An antibody Fv against an Mth938-like domain-containing protein

The target was an Mth938-like domain-containing protein: MIDSYSFGKIVIDGKEYTNDVIIFPDRVKSGWWRKEGHSLYPEDIEDITKESPEVLVVGTGAYGRLSIPSKTREYIKSDGIEIIAEKTEEACKTYNDLKDEKKTIAALHLTC

The starting Fv was: VH: QVQLQESGPGLVKPSQTLSLTCSFSGFSLSNDKISPGWIRQPSGKGLEWLAYILGKRFAKYNPSLKSRLTISKDTSKNQVSLKITSVTAADTAVYFCARNSNGIFYYWGQGTLVTVSS VL: DIQMTQSTSSLSASVGDRVTITCRASQRIDDVLAWYQQKPGKAVKLLIYYADKLESGVPSRFSGSGSGTDYTLTISSLQQEDFATYFCQQYDDLSFTFGQGTKLEIK

In silico complex, binder last:
Amino acid sequence: MIDSYSFGKIVIDGKEYTNDVIIFPDRVKSGWWRKEGHSLYPEDIEDITKESPEVLVVGTGAYGRLSIPSKTREYIKSDGIEIIAEKTEEACKTYNDLKDEKKTIAALHLTC
Amino acid sequence: QVQLQESGPGLVKPSQTLSLTCSFSGFSLSNDKISPGWIRQPSGKGLEWLAYILGKRFAKYNPSLKSRLTISKDTSKNQVSLKITSVTAADTAVYFCARNSNGIFYYWGQGTLVTVSS
Amino acid sequence: DIQMTQSTSSLSASVGDRVTITCRASQRIDDVLAWYQQKPGKAVKLLIYYADKLESGVPSRFSGSGSGTDYTLTISSLQQEDFATYFCQQYDDLSFTFGQGTKLEIK
Repeated sequence: MIDSYSFGKIVIDGKEYTNDVIIFPDRVKSGWWRKEGHSLYPEDIEDITKESPEVLVVGTGAYGRLSIPSKTREYIKSDGIEIIAEKTEEACKTYNDLKDEKKTIAALHLTC
Repeated sequence: QVQLQESGPGLVKPSQTLSLTCSFSGFSLSNDKISPGWIRQPSGKGLEWLAYILGKRFAKYNPSLKSRLTISKDTSKNQVSLKITSVTAADTAVYFCARNSNGIFYYWGQGTLVTVSS
Repeated sequence: DIQMTQSTSSLSASVGDRVTITCRASQRIDDVLAWYQQKPGKAVKLLIYYADKLESGVPSRFSGSGSGTDYTLTISSLQQEDFATYFCQQYDDLSFTFGQGTKLEIK
């Protein structure tokens, strides 16, 4: 499903995106906005947890600069969701490997 | 009560393939939410994560060893296996299996020593 | 990879002592850290997760603290059964890494 990724650009099912994205099983949300640019908080992922995925793959940026605080990890865990956090290049590979086996959502930071 | 028990060859010659098995009791590996994995400890050294398997076939490996590692799951036997190809003396260690959830290793086996020697 | 450093490899103490074991991450991990206890011939035991939360069944004399890159495990009054090796682990990203361990020995 993810065709390619480079700094600041991702191609998903042949369509190019240049802002952060959330990939749902059946759609892509472009322009994923977070309250803090460097940290992921529970309010940033409410649309994700409502979908009750089995796995949330978080792409932390090309250099891994997006932080996921322990309170956010507890929020995700409390909903029975397994989190996998990786730099975005690896997160793309993980998403492609998992999406057909488990209900998987990817939240991807495309730049730093 | 969850229990994990490693089984291995004890002694392996250099260049051969090391095969390890972990048997689970008190829990079923057919549960797709189990993430069994492997960690090793060379004598007098720290712990090194090797691999885990999530679901039926999704596996992640320590990047420094990825080309030599294969983890697999056999739900009918309630077992997880690890293979390490082309072993050297540097692969001599105590090997642990463990159960992971959200990055935390909640349950561990007692470990099995594998020595790589001519 | 995120490197975890336990600068003290061995520490001597007596029963009843307050003991502190330290762990430093090579980058911020935001409390995504666990502590484990290892005794020879026994399964490794989880003590602490999320830097400061006790696993079920762990005695209250164990506590964790720290933030950012610097974390500590504290045993408030050392017991005979606490002589063991202690490891920290980060799980902030998928490439899990452990400290080299701190062996706590009887003085």

Residues are numbered sequentially along each chain, and those without a chain label belong to the target. The site centred on a strand, E82 to E86, and two helices. The heavy chain covered the helix bearing T94, D97, L98 and E101, while the light chain faced S70, R73 and E74 on the other. All structures and outcomes were computed, not measured in experiments.

The first trial made the replacement light-chain V32Y, where the valine rested against R73. The variant was predicted to bind far worse than the start. No reliable pose emerged, but the aromatic ring was probably too large for the space beside the helix.

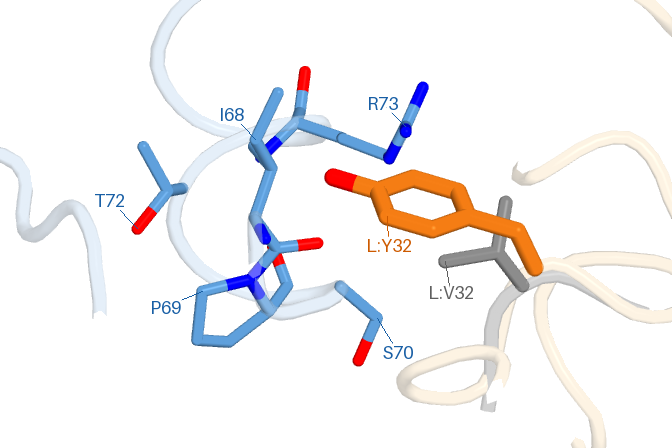
Light-chain V32Y laid onto the earlier pose near P69, S70 and R73, with the old side chain gray, the new one orange and target residues blue. Only one of the repeated predictions is pictured each time, with dashes for its possible hydrogen bonds; the description keeps to bonds found in a majority of the models.

Heavy-chain F58E changed a ring that lay across T94, D97 and L98. Predicted binding was much worse, and the complex could not be modelled with confidence. A carboxylate here would plausibly give up nonpolar contact and be repelled by D97.

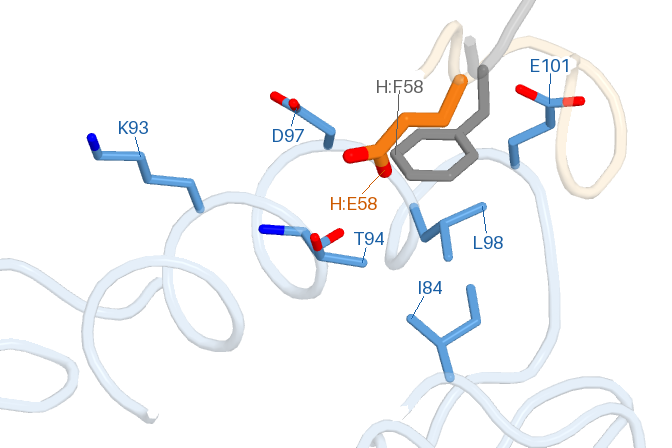
Heavy-chain F58E laid onto the earlier pose near T94, D97 and L98.

Heavy-chain S101H replaced a CDR-H3 serine that only grazed E82. This variant was expected to bind far worse. Its placement was uncertain, so crowding by the larger histidine was only a possible explanation.

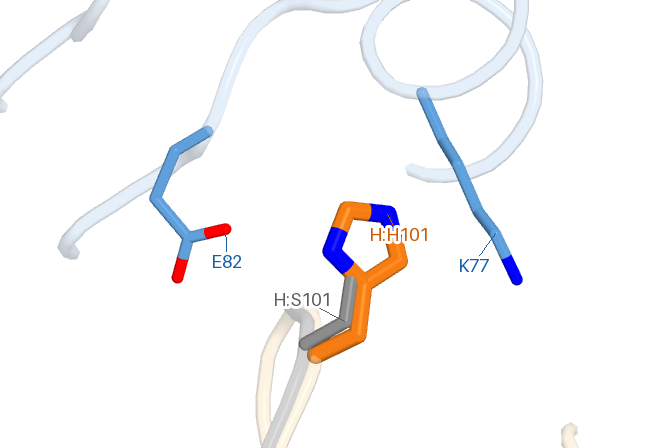
Heavy-chain S101H with K77 and E82.

The next trial combined heavy-chain G55P/S101G with light-chain Y91N. The old residues had only marginal contacts: the glycine with E101 and K102, the serine with E82 and the tyrosine with R73. The combination was predicted to bind much worse and gave no dependable pose. Altered loop shape may have contributed, but no single replacement could be blamed.

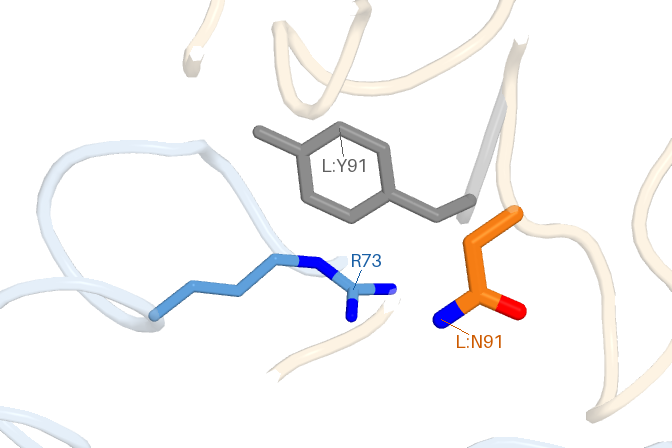
Light-chain Y91N laid onto the earlier pose near R73.

Heavy-chain F58L put an aliphatic side chain in place of the ring over T94, D97 and L98. It was predicted to bind about as well as the start, which remained the best design so far. Leucine kept contact with D97 and L98, suggesting that this patch needed a nonpolar partner but not necessarily an aromatic one.

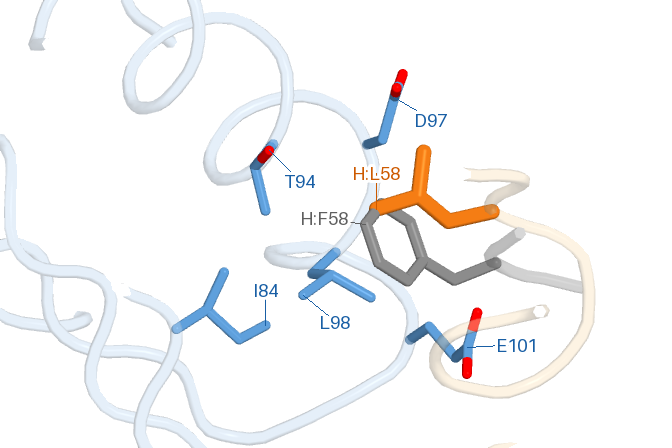
Heavy-chain F58L with T94, D97 and L98.

Light-chain D92A replaced an aspartate that held R73 through a salt bridge and a backbone hydrogen bond. The variant was predicted to bind better and was carried forward. Alanine kept the backbone bond, and the backbone of light-chain Y91 now bonded to R73 as well. The arginine may have settled more favorably against the main chain of the loop, outweighing the lost charge pair.

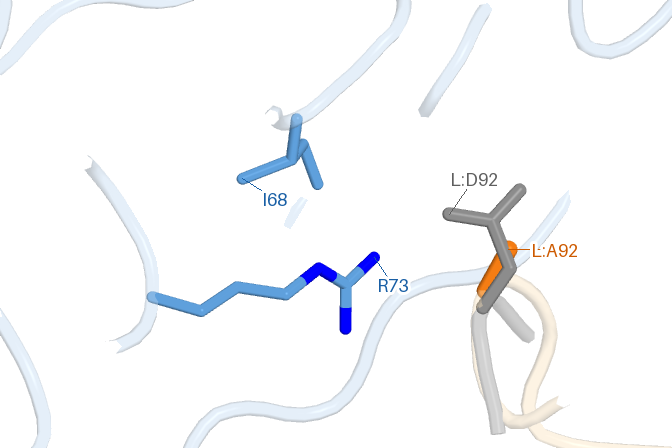
Light-chain D92A with I68 and R73.

Light-chain Y50H altered a tyrosine lying along S70, R73 and E74. Predicted binding was essentially unchanged, and the tyrosine stayed. Histidine still touched S70 and E74, and its new hydrogen bond to E74 perhaps offset the loss of contact with R73.

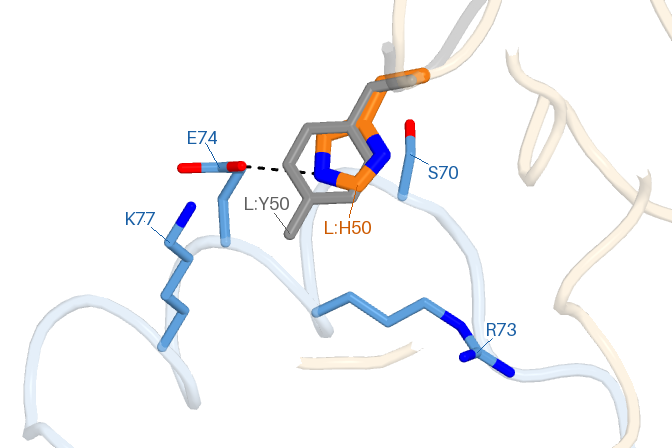
Light-chain Y50H with S70, R73 and E74.

Heavy-chain D32A/L54Q/K56S changed residues around E101 and K102. The leucine leaned on K102, while the backbones of the aspartate and lysine bonded to K102 and E101, respectively. The result was predicted to bind far worse than the best design so far, with no trustworthy pose. Losing the nonpolar leucine was one possible cause, though the three effects could not be separated.

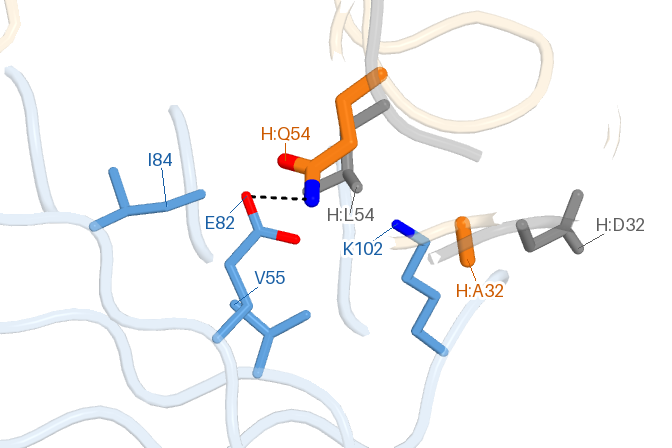
Heavy-chain D32A/L54Q with V55, E82, I84 and K102.

Heavy-chain K56E reversed the charge of the residue whose backbone bonded to E101. This made little difference to predicted binding and was not kept. The bond survived, as a main-chain interaction often does when the side chain changes. Nearby, heavy-chain D32 gained a salt bridge to K102 but also approached the like-charged E54.

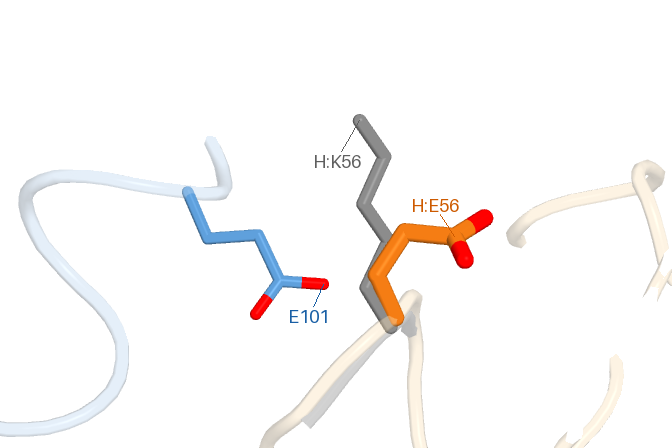
Heavy-chain K56E with E101.

Light-chain D93L replaced an aspartate that scarcely reached A85, E86 and K87. The variant was predicted to bind better and became the best design so far. Leucine settled against T60 and E86, while heavy-chain L54 gained contact with V55 and light-chain D30 with P69. The likely benefit was nonpolar contact in place of an acid close to E86.

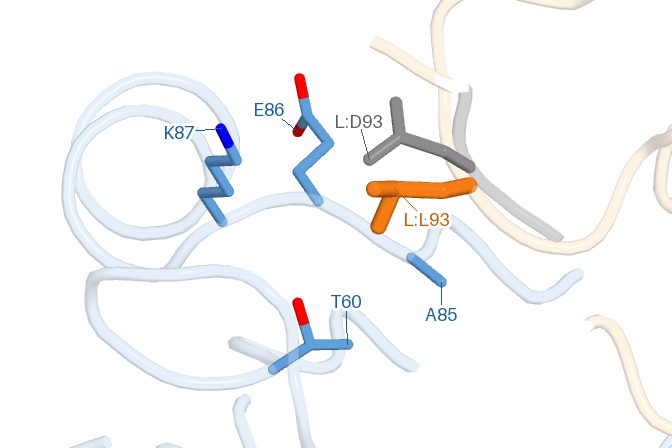
Light-chain D93L with T60, A85, E86 and K87.

In heavy-chain N31D/K60L/N100L, the old lysine had formed a salt bridge with E86 and a hydrogen bond with T94. Heavy-chain N31 had no persistent contact, and heavy-chain N100 brushed E82. Binding was predicted to be far worse. Heavy-chain L60 touched I84 instead, the other new residues made no lasting contact, and the backbone bonds to E101 and K102 disappeared. Losing the lysine's polar interactions may have mattered, although that replacement was not tested alone.

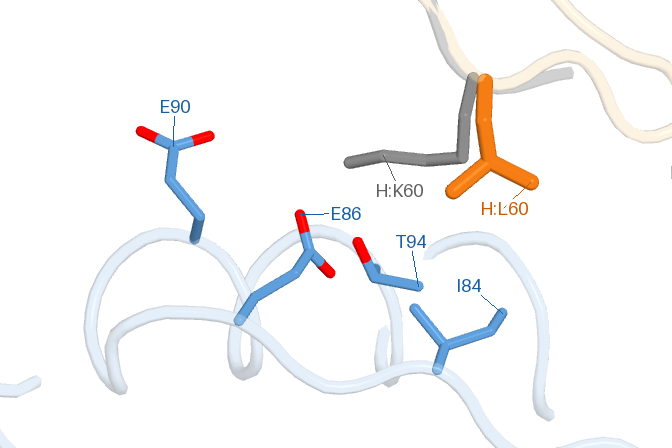
Heavy-chain K60L with I84, E86, E90 and T94.

Light-chain D31G/E55Q/Y91G replaced an aspartate that skimmed S70, a glutamate with no stable contact and the tyrosine whose backbone bonded to R73. The variant was predicted to bind about equally well and was set aside. Glycine preserved the bond to R73, suggesting that the ring was dispensable in this combination. The other two positions remained peripheral.

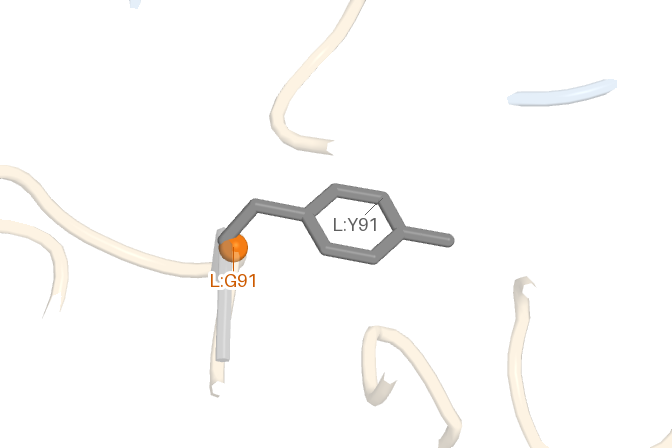
Light-chain Y91G, with no target residue near enough to be drawn.

Another trial joined heavy-chain S35I to light-chain D31G/S95P. Neither serine touched the target consistently, and the aspartate lay at the edge of S70. This design was predicted to bind better, and all three replacements were kept. The isoleucine reached E82, while the glycine and proline added no direct contact. Elsewhere, light-chain V32 met P69, and heavy-chain R57 lost its backbone bond to E101. Added packing at E82 or a stiffer CDR-L3 could have helped, but neither effect was isolated.

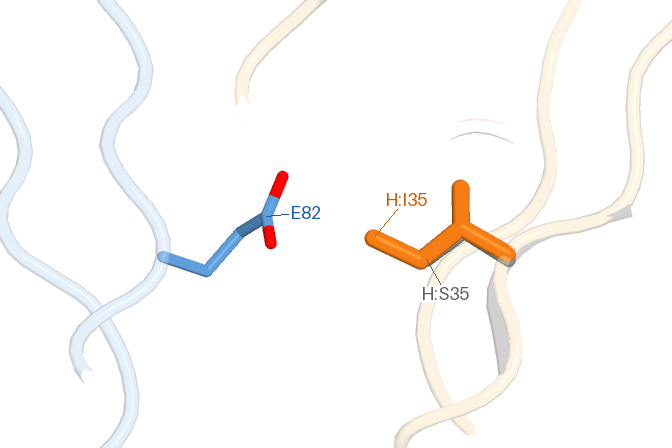
Heavy-chain S35I with E82.

Heavy-chain R57G was then combined with light-chain Y50K/Y91V. The arginine now only grazed E101, light-chain Y50 covered S70, R73 and E74, and the light-chain Y91 backbone bonded to R73. The variant was predicted to bind much worse. Valine kept that bond, but lysine no longer lay against R73, and heavy-chain D32 lost its backbone bond to K102. Histidine at light-chain position 50 had given up R73 without penalty, so the contacts did not clearly explain the decline.

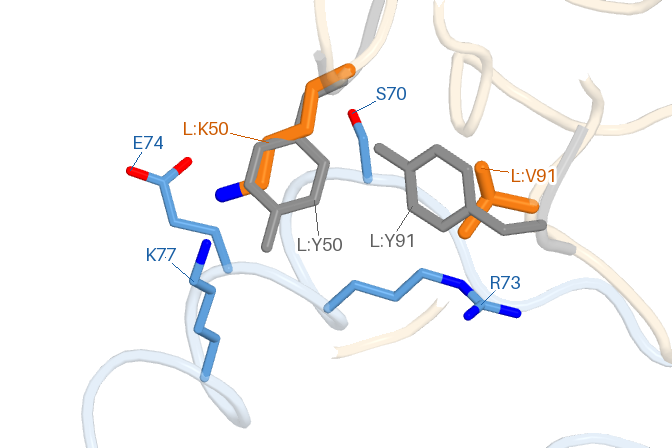
Light-chain Y50K/Y91V with S70, R73, E74 and K77.

Heavy-chain I35H exchanged the isoleucine resting on E82 for a polar ring. Predicted binding stayed level, and isoleucine was retained. Histidine kept the contact and added a hydrogen bond to E82, while heavy-chain D32 and L54 lost their interactions with K102. These changes may have balanced out.

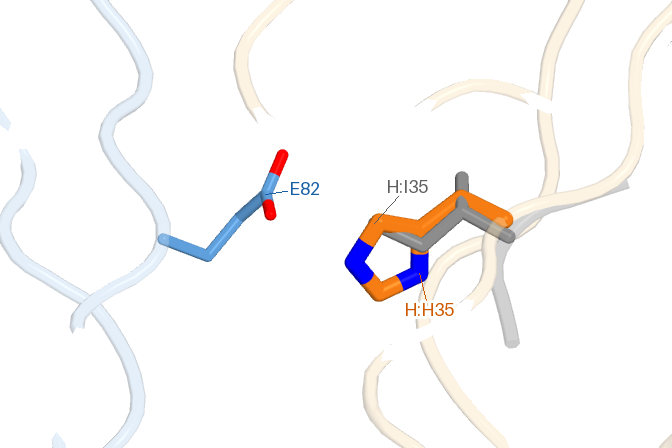
Heavy-chain I35H with E82.

Heavy-chain F58L was tried again in the best design so far, where the ring still covered T94, D97 and L98. It was predicted to bind neither better nor worse and was not adopted. This time leucine touched T94 and L98, again consistent with a need for nonpolar bulk.

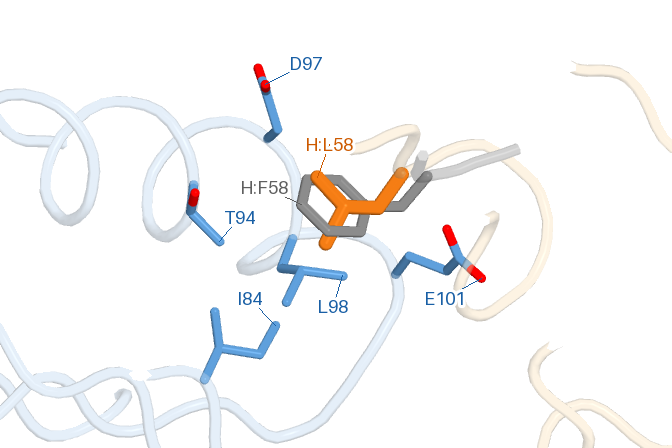
Heavy-chain F58L with I84, T94, D97, L98 and E101.

The best design overall carried heavy-chain S35I and light-chain D31G/D92A/D93L/S95P, and was predicted to bind far better than the start: VH: QVQLQESGPGLVKPSQTLSLTCSFSGFSLSNDKIIPGWIRQPSGKGLEWLAYILGKRFAKYNPSLKSRLTISKDTSKNQVSLKITSVTAADTAVYFCARNSNGIFYYWGQGTLVTVSS VL: DIQMTQSTSSLSASVGDRVTITCRASQRIDGVLAWYQQKPGKAVKLLIYYADKLESGVPSRFSGSGSGTDYTLTISSLQQEDFATYFCQQYALLPFTFGQGTKLEIK

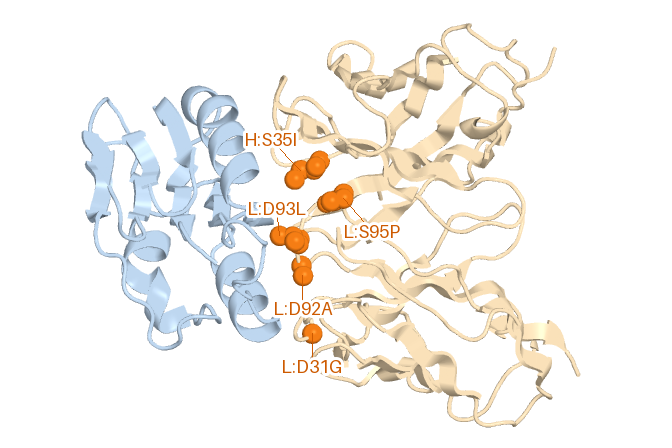
The whole final complex, with the target pale blue, the binder pale orange and side chains that differ from the start as orange spheres.

The predictions favored nonpolar side chains set among backbone hydrogen bonds. In the light chain, this meant alanine rather than aspartate at position 92, where the loop backbone held R73, and leucine at position 93 against T60 and E86. In the heavy chain, it meant phenylalanine or leucine at position 58 over L98, with isoleucine or histidine at position 35 reaching E82. The modelled interface also rested on heavy-chain K60 pairing with E86, heavy-chain N102 and light-chain L94 bonding along the strand, and a tyrosine or histidine ring at light-chain position 50 over S70 and E74.

The predictions disfavored bulky rings at light-chain position 32 and heavy-chain position 101, and an acid at heavy-chain position 58. Removing heavy-chain L54 or K60, or placing lysine at light-chain position 50, also looked risky, though that evidence came only from combined replacements.